# Shaping a nanobody against an adhesin head GIN domain

The target was an auto-transporter adhesin head GIN domain-containing protein from unclassified Chloroflexota, and the sequence used may represent one domain of it.

Target sequence: MNTRTRILSGWLGLSLLLGMWGPAAAAAGAGKITCDGNGTLVFTGNFVEMSLSSKAGAVVHTKPSKGTLTFSSSSGFVKYTSGDTTLYIGNGSATAKNVKGIKLTLTGAAAHLEASGIGRLAVRGVGACALTNGKTVTWKESKDTTVDVTTP

Starting nanobody: QVQLQESGGGLVQAGGSLRLSCTASGRTFGTKVMGWFRQAPGKDREFVAAIFRLFDFTDNAGSVKGRFTISRDNAKNTVYLQMNSLKPEDTAVYYCAANLKYIPNKPEAYDYWGQGTQVTVSS

Modelled complex:
Amino acid sequence: MNTRTRILSGWLGLSLLLGMWGPAAAAAGAGKITCDGNGTLVFTGNFVEMSLSSKAGAVVHTKPSKGTLTFSSSSGFVKYTSGDTTLYIGNGSATAKNVKGIKLTLTGAAAHLEASGIGRLAVRGVGACALTNGKTVTWKESKDTTVDVTTP
Amino acid sequence: QVQLQESGGGLVQAGGSLRLSCTASGRTFGTKVMGWFRQAPGKDREFVAAIFRLFDFTDNAGSVKGRFTISRDNAKNTVYLQMNSLKPEDTAVYYCAANLKYIPNKPEAYDYWGQGTQVTVSS
Repeated sequence: MNTRTRILSGWLGLSLLLGMWGPAAAAAGAGKITCDGNGTLVFTGNFVEMSLSSKAGAVVHTKPSKGTLTFSSSSGFVKYTSGDTTLYIGNGSATAKNVKGIKLTLTGAAAHLEASGIGRLAVRGVGACALTNGKTVTWKESKDTTVDVTTP
Repeated sequence: QVQLQESGGGLVQAGGSLRLSCTASGRTFGTKVMGWFRQAPGKDREFVAAIFRLFDFTDNAGSVKGRFTISRDNAKNTVYLQMNSLKPEDTAVYYCAANLKYIPNKPEAYDYWGQGTQVTVSS
């Protein structure tokens, strides 16, 4: 529910009160996370937006119920699809917008993830993730560390 | 430097099941794909199924999709082929193979081969 201090007529002259207020849904209603590291990332859930890259890596993902991922590589990659899963091998990057119902696993070096969405991320290796609340999560080599990516 | 030993072949009635095993020994750390191929009398060796070390990603030939399942037990260095709903046309010598490349379905890409195990499906 929006605050009652919101002025209603869309936006008005002294805009200090109003034109800058919107529901949290204008921020896409999603949690945000940024990760950097060497090792493995597993995401299950929905992406509002996602950017992913790695070196010497591979990605496997399930077929999402909605949306598609876009992969690119200046050096080329090997791609295989079998059933509902797709495997990419090589240096490269991926982007997504409005993807639902995906499980995505990346393993590689210099992995970088920027994502907004709703889901769960598991990481293992050497690295860190930063969340919108300022919390930092350090990866562990010995076991998975899980992080919920959710609407604040 | 990689030795492959198949087992589990035999005679089975149509509609039945068999599970083939392939145990790898030697310097196996460099293998990227393990696969099953088969050769019926008078025919070329054909791809059946493969499993990648990466993510245990699998690929199956269309003729066996839905009936055969490849899987792996890394602790035992063993790859399995579960064959269900067997048909007389599945009768062949089945070969386990391993390769150092990410090429699942071309026999010429495979560097190491087992001796083969006979599967016979009676009608």

The site lay mainly on β-strands, where the target's Val60, Tyr80, Leu87 and Ile89 offered nonpolar and aromatic surface among small polar residues. The starting nanobody met it with Phe52, Leu54, Phe55, Phe57 and Thr58 from its CDR2 loop, and Tyr102 and Pro104 from CDR3. Residues are numbered sequentially along each chain, not by an antibody scheme.

All structures and binding outcomes here came from prediction, and none was measured. Each mutant was built from the best design so far, called the reference, and compared with it.

## 1. F52H+N105D

F52H+N105D was predicted to impair binding severely, so the starting design remained the reference. The binder's Phe52 had rested against the target's Tyr80, Leu87 and Ile89, while Asn105 in CDR3 had no steady partner. A smaller, more polar histidine may have supported this particular arrangement poorly, but the mutant could not be placed reliably, and neither change was tested alone.

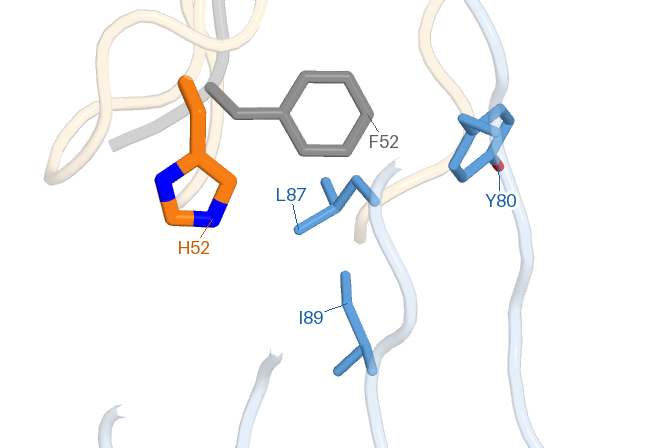
F52H is overlaid on the reference pose, with the old side chain gray, the new one orange, and target Tyr80, Leu87 and Ile89 blue. These views use one predicted model apiece and draw its polar contacts as dashes; the text counts only contacts that most of the models share.

## 2. F55L+D59Y+L100R+N105D

The combination F55L+D59Y+L100R+N105D was predicted to improve binding and became the reference. In CDR2, Asp59 had only grazed the target's Ser82, whereas Tyr59 lay against target Tyr80. The binder's new Asp105 also touched Tyr80 and hydrogen-bonded to it. The smaller Leu55 kept the target's Val60, Thr105 and Thr107 but gave up Ala58, Val59 and Leu87. Binder position 100 made no steady contact before or after.

The pose also shifted. The binder's Phe57 gained target Val60, and its Tyr102 gained target Gly57 and Ala58. Its Phe52 left target Tyr80 and Ile89, and its Leu54 left target Ala58. Fuller use of Tyr80, which offers both a ring and a hydroxyl, plausibly helped, though no single change can be credited.

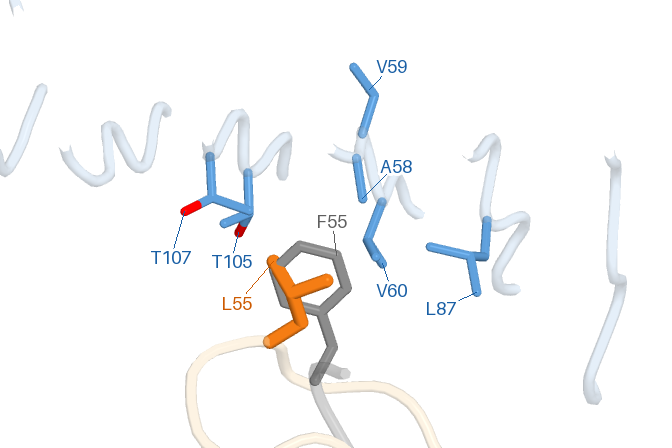
F55L is shown with target Ala58, Val59, Val60, Leu87, Thr105 and Thr107.

## 3. L55R+Y59R

Introducing L55R+Y59R was predicted to diminish binding greatly, and the pair was dropped. In CDR2, Leu55 had covered the target's Val60, Thr105 and Thr107, and Tyr59 had leaned on target Tyr80. No dependable pose emerged. Two long, charged side chains were probably costly to bury against these uncharged surfaces.

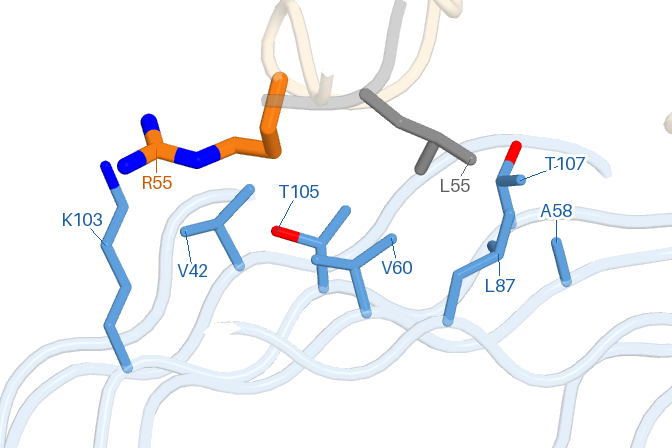
L55R is laid onto the reference pose near target Val60, Leu87, Lys103, Thr105 and Thr107.

## 4. F52H+T58V

Together, F52H+T58V were predicted to boost binding, and both CDR2 changes were carried forward. Val58 kept the hydrogen bond that Thr58 had made to target Ser82, a backbone bond that needed no threonine hydroxyl. His52 merely brushed target Leu87, which Phe52 had pressed against, and the binder's Ile103 gained contact with target Ile89.

F52H had fared badly in mutant 1, with a different partner change. The ring at 52 had since lost much of its packing role, which may have made it easier to replace.

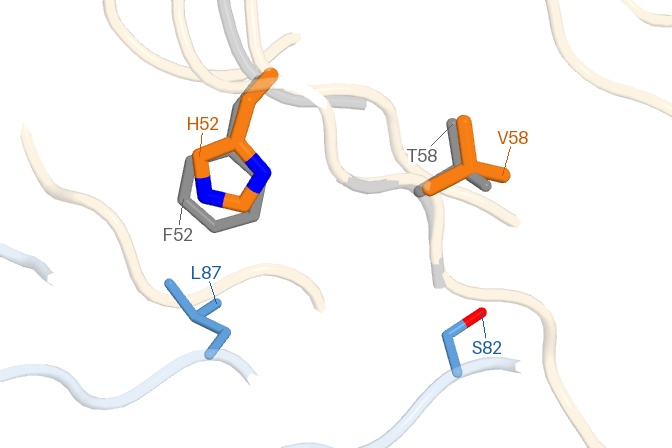
T58V and F52H appear beside target Ser82 and Leu87.

## 5. Y59D+Y102F+P104K+D105N

Y59D+Y102F+P104K+D105N was predicted to impair binding sharply and was set aside. The binder's Tyr59, Pro104 and Asp105 had all engaged target Tyr80, while its Tyr102 had covered target Gly57, Ala58, Ile89 and Thr107. The new contacts could not be modelled with confidence, but disturbing so much around Tyr80 was a likely cause.

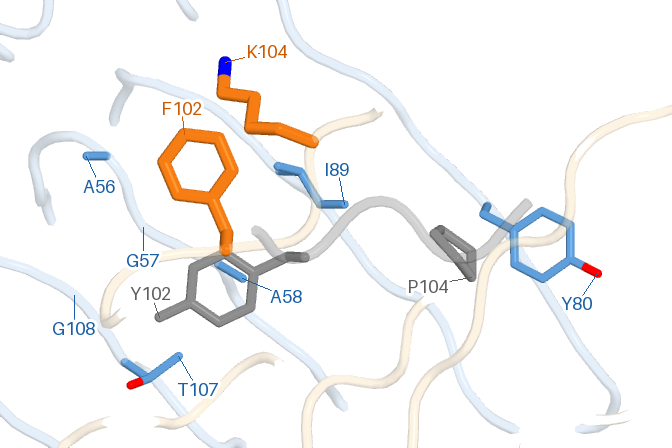
Y102F and P104K are shown with target Gly57, Ala58, Tyr80, Ile89 and Thr107.

## 6. L55I+F57W+Y102T+P104E

The set L55I+F57W+Y102T+P104E was predicted to diminish binding drastically, leaving the reference in place. The binder's Phe57 had sat among the target's Val60, Tyr80, Ser82, Thr85, Thr86 and Leu87, where tryptophan may have been too bulky. The other changes altered the branching beside target Val60, removed a ring beside Ile89 and put a charge near Tyr80. With no reliable pose, these effects could not be separated.

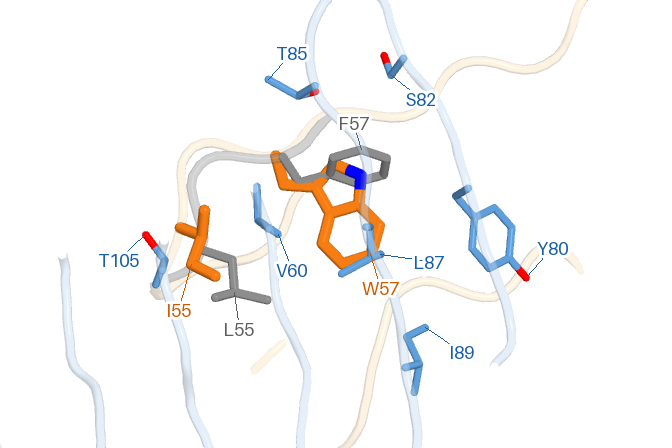
F57W and L55I are overlaid on the reference pose among target Val60, Tyr80, Leu87 and Thr105.

## 7. D56M+F57T

Pairing D56M+F57T was predicted to impair binding heavily, and neither change was kept. In CDR2, Asp56 had only skimmed the target's Val60, Thr85 and Lys103, whereas its neighbour Phe57 had been extensively packed. Losing the ring therefore seemed the likelier problem, although the mutant gave no trustworthy structure to check.

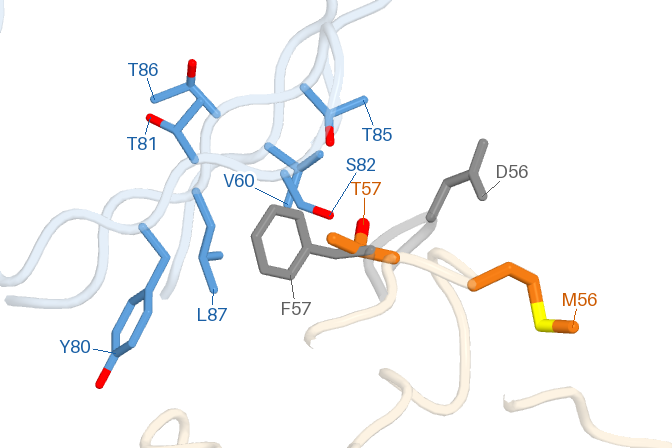
F57T and D56M are laid onto the reference pose by target Val60, Tyr80, Ser82, Thr85 and Leu87.

## 8. F29S+K101G

F29S+K101G was predicted to improve binding, making this mutant the reference. Neither position 29 in CDR1 nor position 101 in CDR3 touched the target steadily, before or after, so the contacts did not explain the gain. Glycine might have let CDR3 settle more comfortably, but that is conjecture.

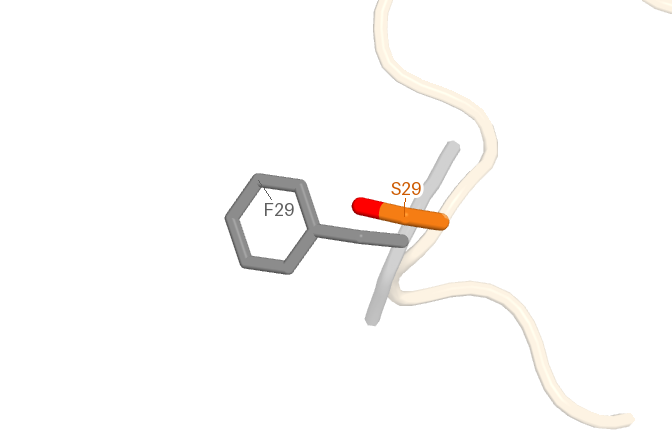
F29S is shown with no target residue near enough to draw.

## 9. F57M+P104A

The changes F57M+P104A were predicted to diminish binding steeply and were discarded. The binder's Phe57 and Pro104 had both met target Tyr80, from different loops, and the mutant found no convincing pose. Methionine and alanine are also nonpolar, suggesting that the flat shape of phenylalanine, the stiffness of proline, or both mattered beyond hydrophobicity.

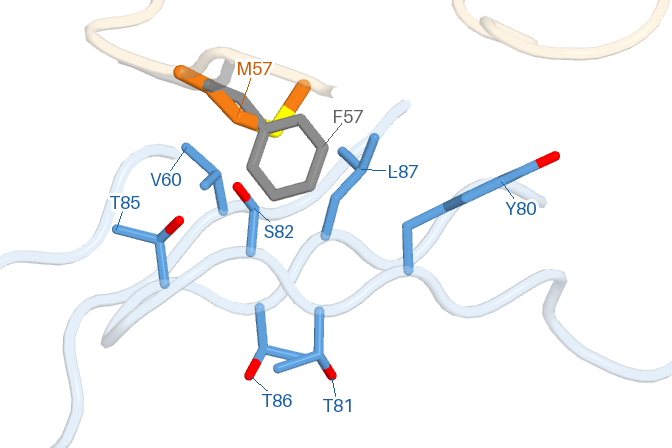
F57M is superimposed on the reference pose with target Val60, Tyr80, Thr81, Ser82 and Leu87.

## 10. H52W+F57L+P104S+D105S

H52W+F57L+P104S+D105S was predicted to impair binding severely, so the reference stood. The binder's His52 had made only light contact with target Leu87, while its Phe57, Pro104 and Asp105 had clustered around target Tyr80. The new arrangement was uncertain. Smaller side chains may have left Tyr80 poorly covered, and tryptophan may have crowded CDR2.

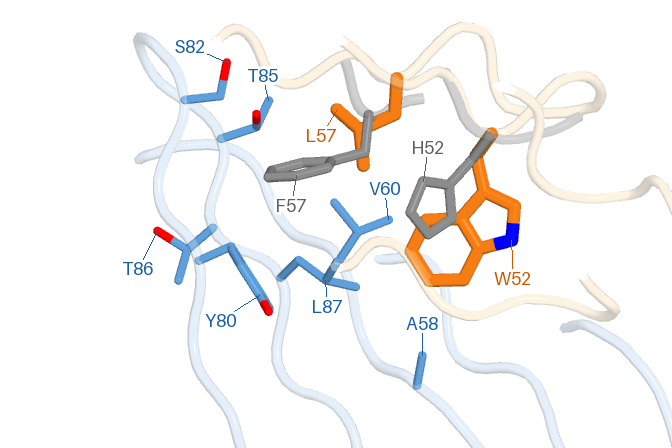
F57L and H52W are placed on the reference pose near target Ala58, Val60, Tyr80 and Leu87.

## 11. R53W+Y102F+P104R+D105N

Combining R53W+Y102F+P104R+D105N was predicted to diminish binding greatly, and the mutant was not retained. In the binder, Arg53 had lacked a steady partner, Tyr102 had covered the patch around target Ile89, and Pro104 and Asp105 had held target Tyr80. No credible pose remained even with the binder's Phe57 and Tyr59 intact. This hinted that CDR3's hold on Tyr80 mattered, though tryptophan at 53 could also have interfered.

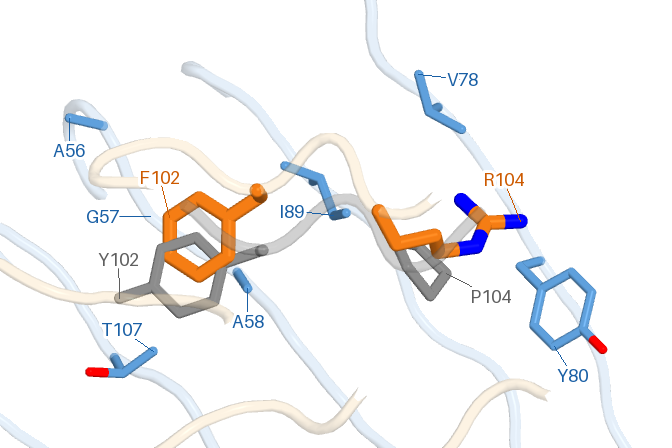
Y102F and P104R appear with target Gly57, Ala58, Val78, Tyr80, Ile89 and Thr107.

## 12. D56E+P104L

D56E+P104L was predicted to impair binding and was not adopted. The binder's Asp56 had by now formed a salt bridge with target Lys103, and Glu56 preserved it. Leu104 kept proline's packing against target Tyr80, added a backbone hydrogen bond to it and reached target Leu87. The binder's Ile103 also picked up target Val78.

These added contacts did not account for the decline. One possibility is that replacing proline and lengthening the acid introduced flexibility that was costly to restrain.

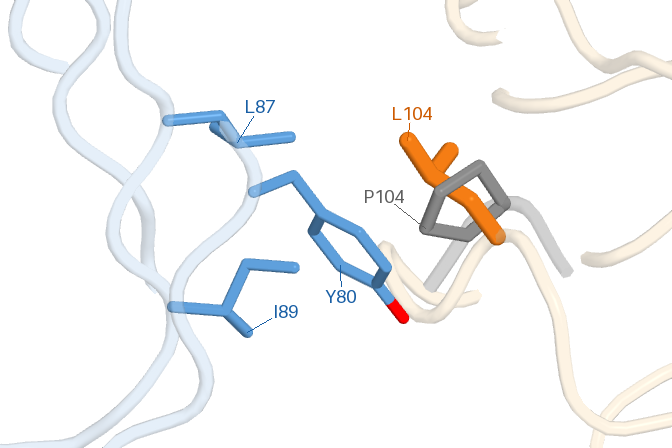
P104L is shown beside target Tyr80, Leu87 and Ile89.

## 13. F57D+Y59T+Y102G+D105N

As a group, F57D+Y59T+Y102G+D105N was predicted to diminish binding drastically and was rejected. It removed the binder's rings from the target's Val60, Tyr80, Leu87 and Ile89, and altered a hydrogen-bond partner of Tyr80. The mutant could not be positioned reliably, probably reflecting lost packing and a charge placed against nonpolar surface.

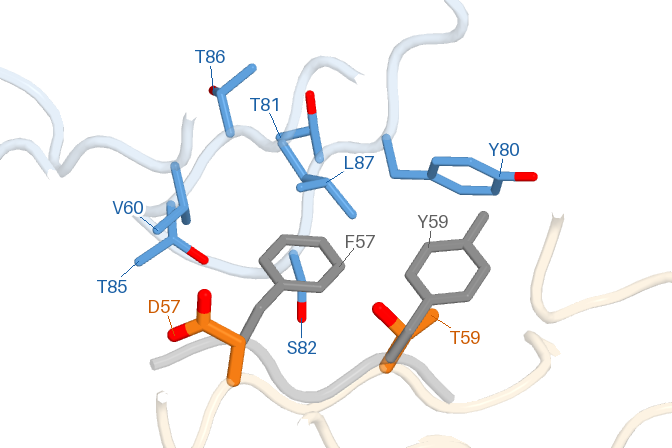
F57D and Y59T are overlaid on the reference pose with target Val60, Tyr80, Ser82 and Leu87.

## 14. F57G+K106A

The pair F57G+K106A was predicted to impair binding sharply, and the reference was unchanged. Lys106 in CDR3 had scarcely reached target Tyr80, while Phe57 in CDR2 had spanned the target from Val60 to Tyr80 and Leu87. No clear pose resulted. The gap left by glycine was the more plausible cause, perhaps compounded by a looser loop.

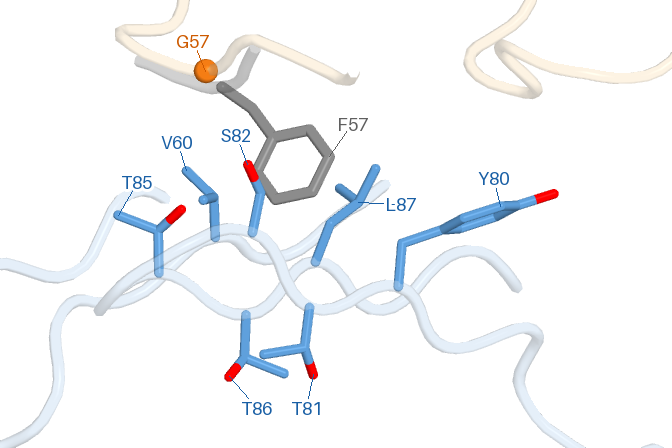
F57G is laid onto the reference pose among target Val60, Tyr80, Ser82, Thr85 and Leu87.

## 15. T31I+Y102F

T31I+Y102F was predicted to leave binding about the same, so the reference was kept. Position 31 in CDR1 had no steady contact with either side chain. The binder's Phe102 covered target Gly57, Ala58, Ile89 and Thr107 just as tyrosine had, and its Ile103 gained target Val78. The hydroxyl thus appeared dispensable, which pointed to the other changes as the trouble in mutants 5 and 11.

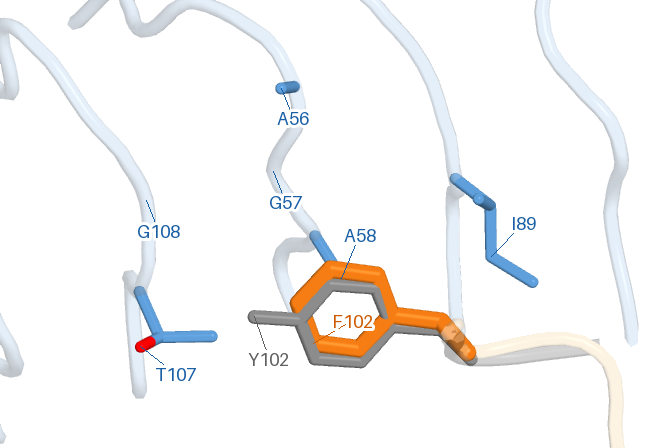
Y102F is shown with target Ala56, Gly57, Ala58, Ile89, Thr107 and Gly108.

## 16. L55M+F57A+Y102W+I103A

Making L55M+F57A+Y102W+I103A was predicted to diminish binding heavily, and none of the changes was kept. The binder's Leu55 and Phe57 had shared target Val60, while its Tyr102 and Ile103 had shared target Ile89. The alanines probably left hollows that methionine and tryptophan could not offset, though the modelled complex was too uncertain to show this.

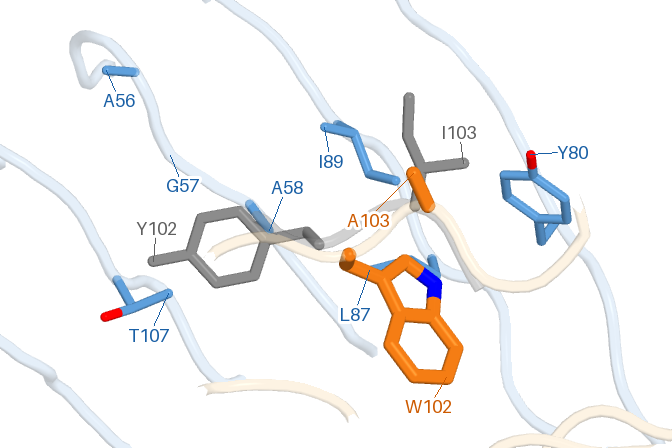
Y102W and I103A are superimposed on the reference pose near target Gly57, Ala58, Tyr80, Ile89 and Thr107.

## 17. Y59T+P104W

Y59T+P104W was predicted to impair binding severely and was dropped. The binder's Tyr59 and Pro104 had both rested on target Tyr80, and no dependable pose survived their replacement. Threonine may have been too short to reach that ring, and tryptophan too large for proline's place.

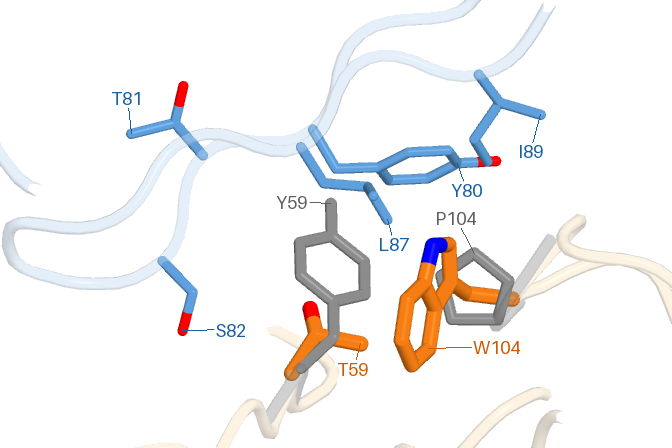
P104W and Y59T are placed on the reference pose beside target Tyr80, Ser82, Leu87 and Ile89.

## What the target wants from a binder

The best design was mutant 8, which carried F29S+F52H+F55L+T58V+D59Y+L100R+K101G+N105D relative to the start. Together these changes were predicted to boost binding greatly, with moderate confidence in the modelled interface.

Final nanobody: QVQLQESGGGLVQAGGSLRLSCTASGRTSGTKVMGWFRQAPGKDREFVAAIHRLLDFVYNAGSVKGRFTISRDNAKNTVYLQMNSLKPEDTAVYYCAANRGYIPDKPEAYDYWGQGTQVTVSS

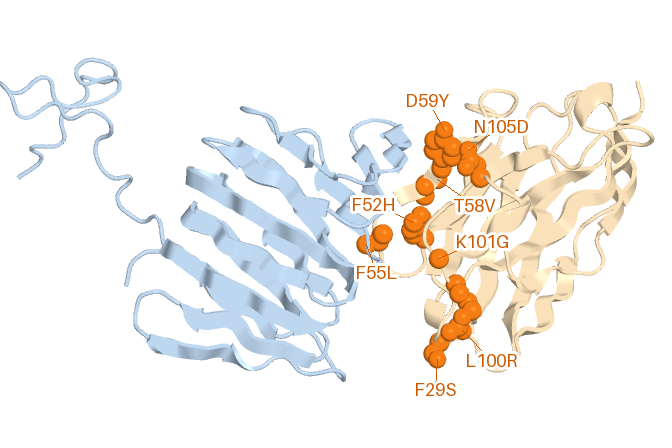
The whole final complex shows the target in pale blue, the binder in pale orange, and side chains that differ from the start as orange spheres.

The predictions favored a binder that surrounded the target's Tyr80 with Phe57, Tyr59, a compact Pro104 and a hydrogen-bonding Asp105. The binder's Phe57 also reached across to target Val60 and Leu87. Every mutant that replaced Phe57 or Pro104 fared worse, as did every one that replaced Tyr59 or Asp105 once they were present, although each carried other changes too.

Around this core, the favored binder had a leucine at 55 against target Val60 and Thr105, an acid at 56 facing target Lys103, and a backbone hydrogen bond from position 58 to target Ser82. In CDR3, either tyrosine or phenylalanine at 102 suited the patch around target Gly57 and Ala58, with the binder's nonpolar Ile103 against target Ile89.

The predictions argued against combinations that shrank or enlarged Phe57, put arginines at 55 and 59, or stripped partners from target Tyr80. They also favored judging each design as a whole, since one mutant added contacts and declined, while another improved through changes that made no steady contact at all.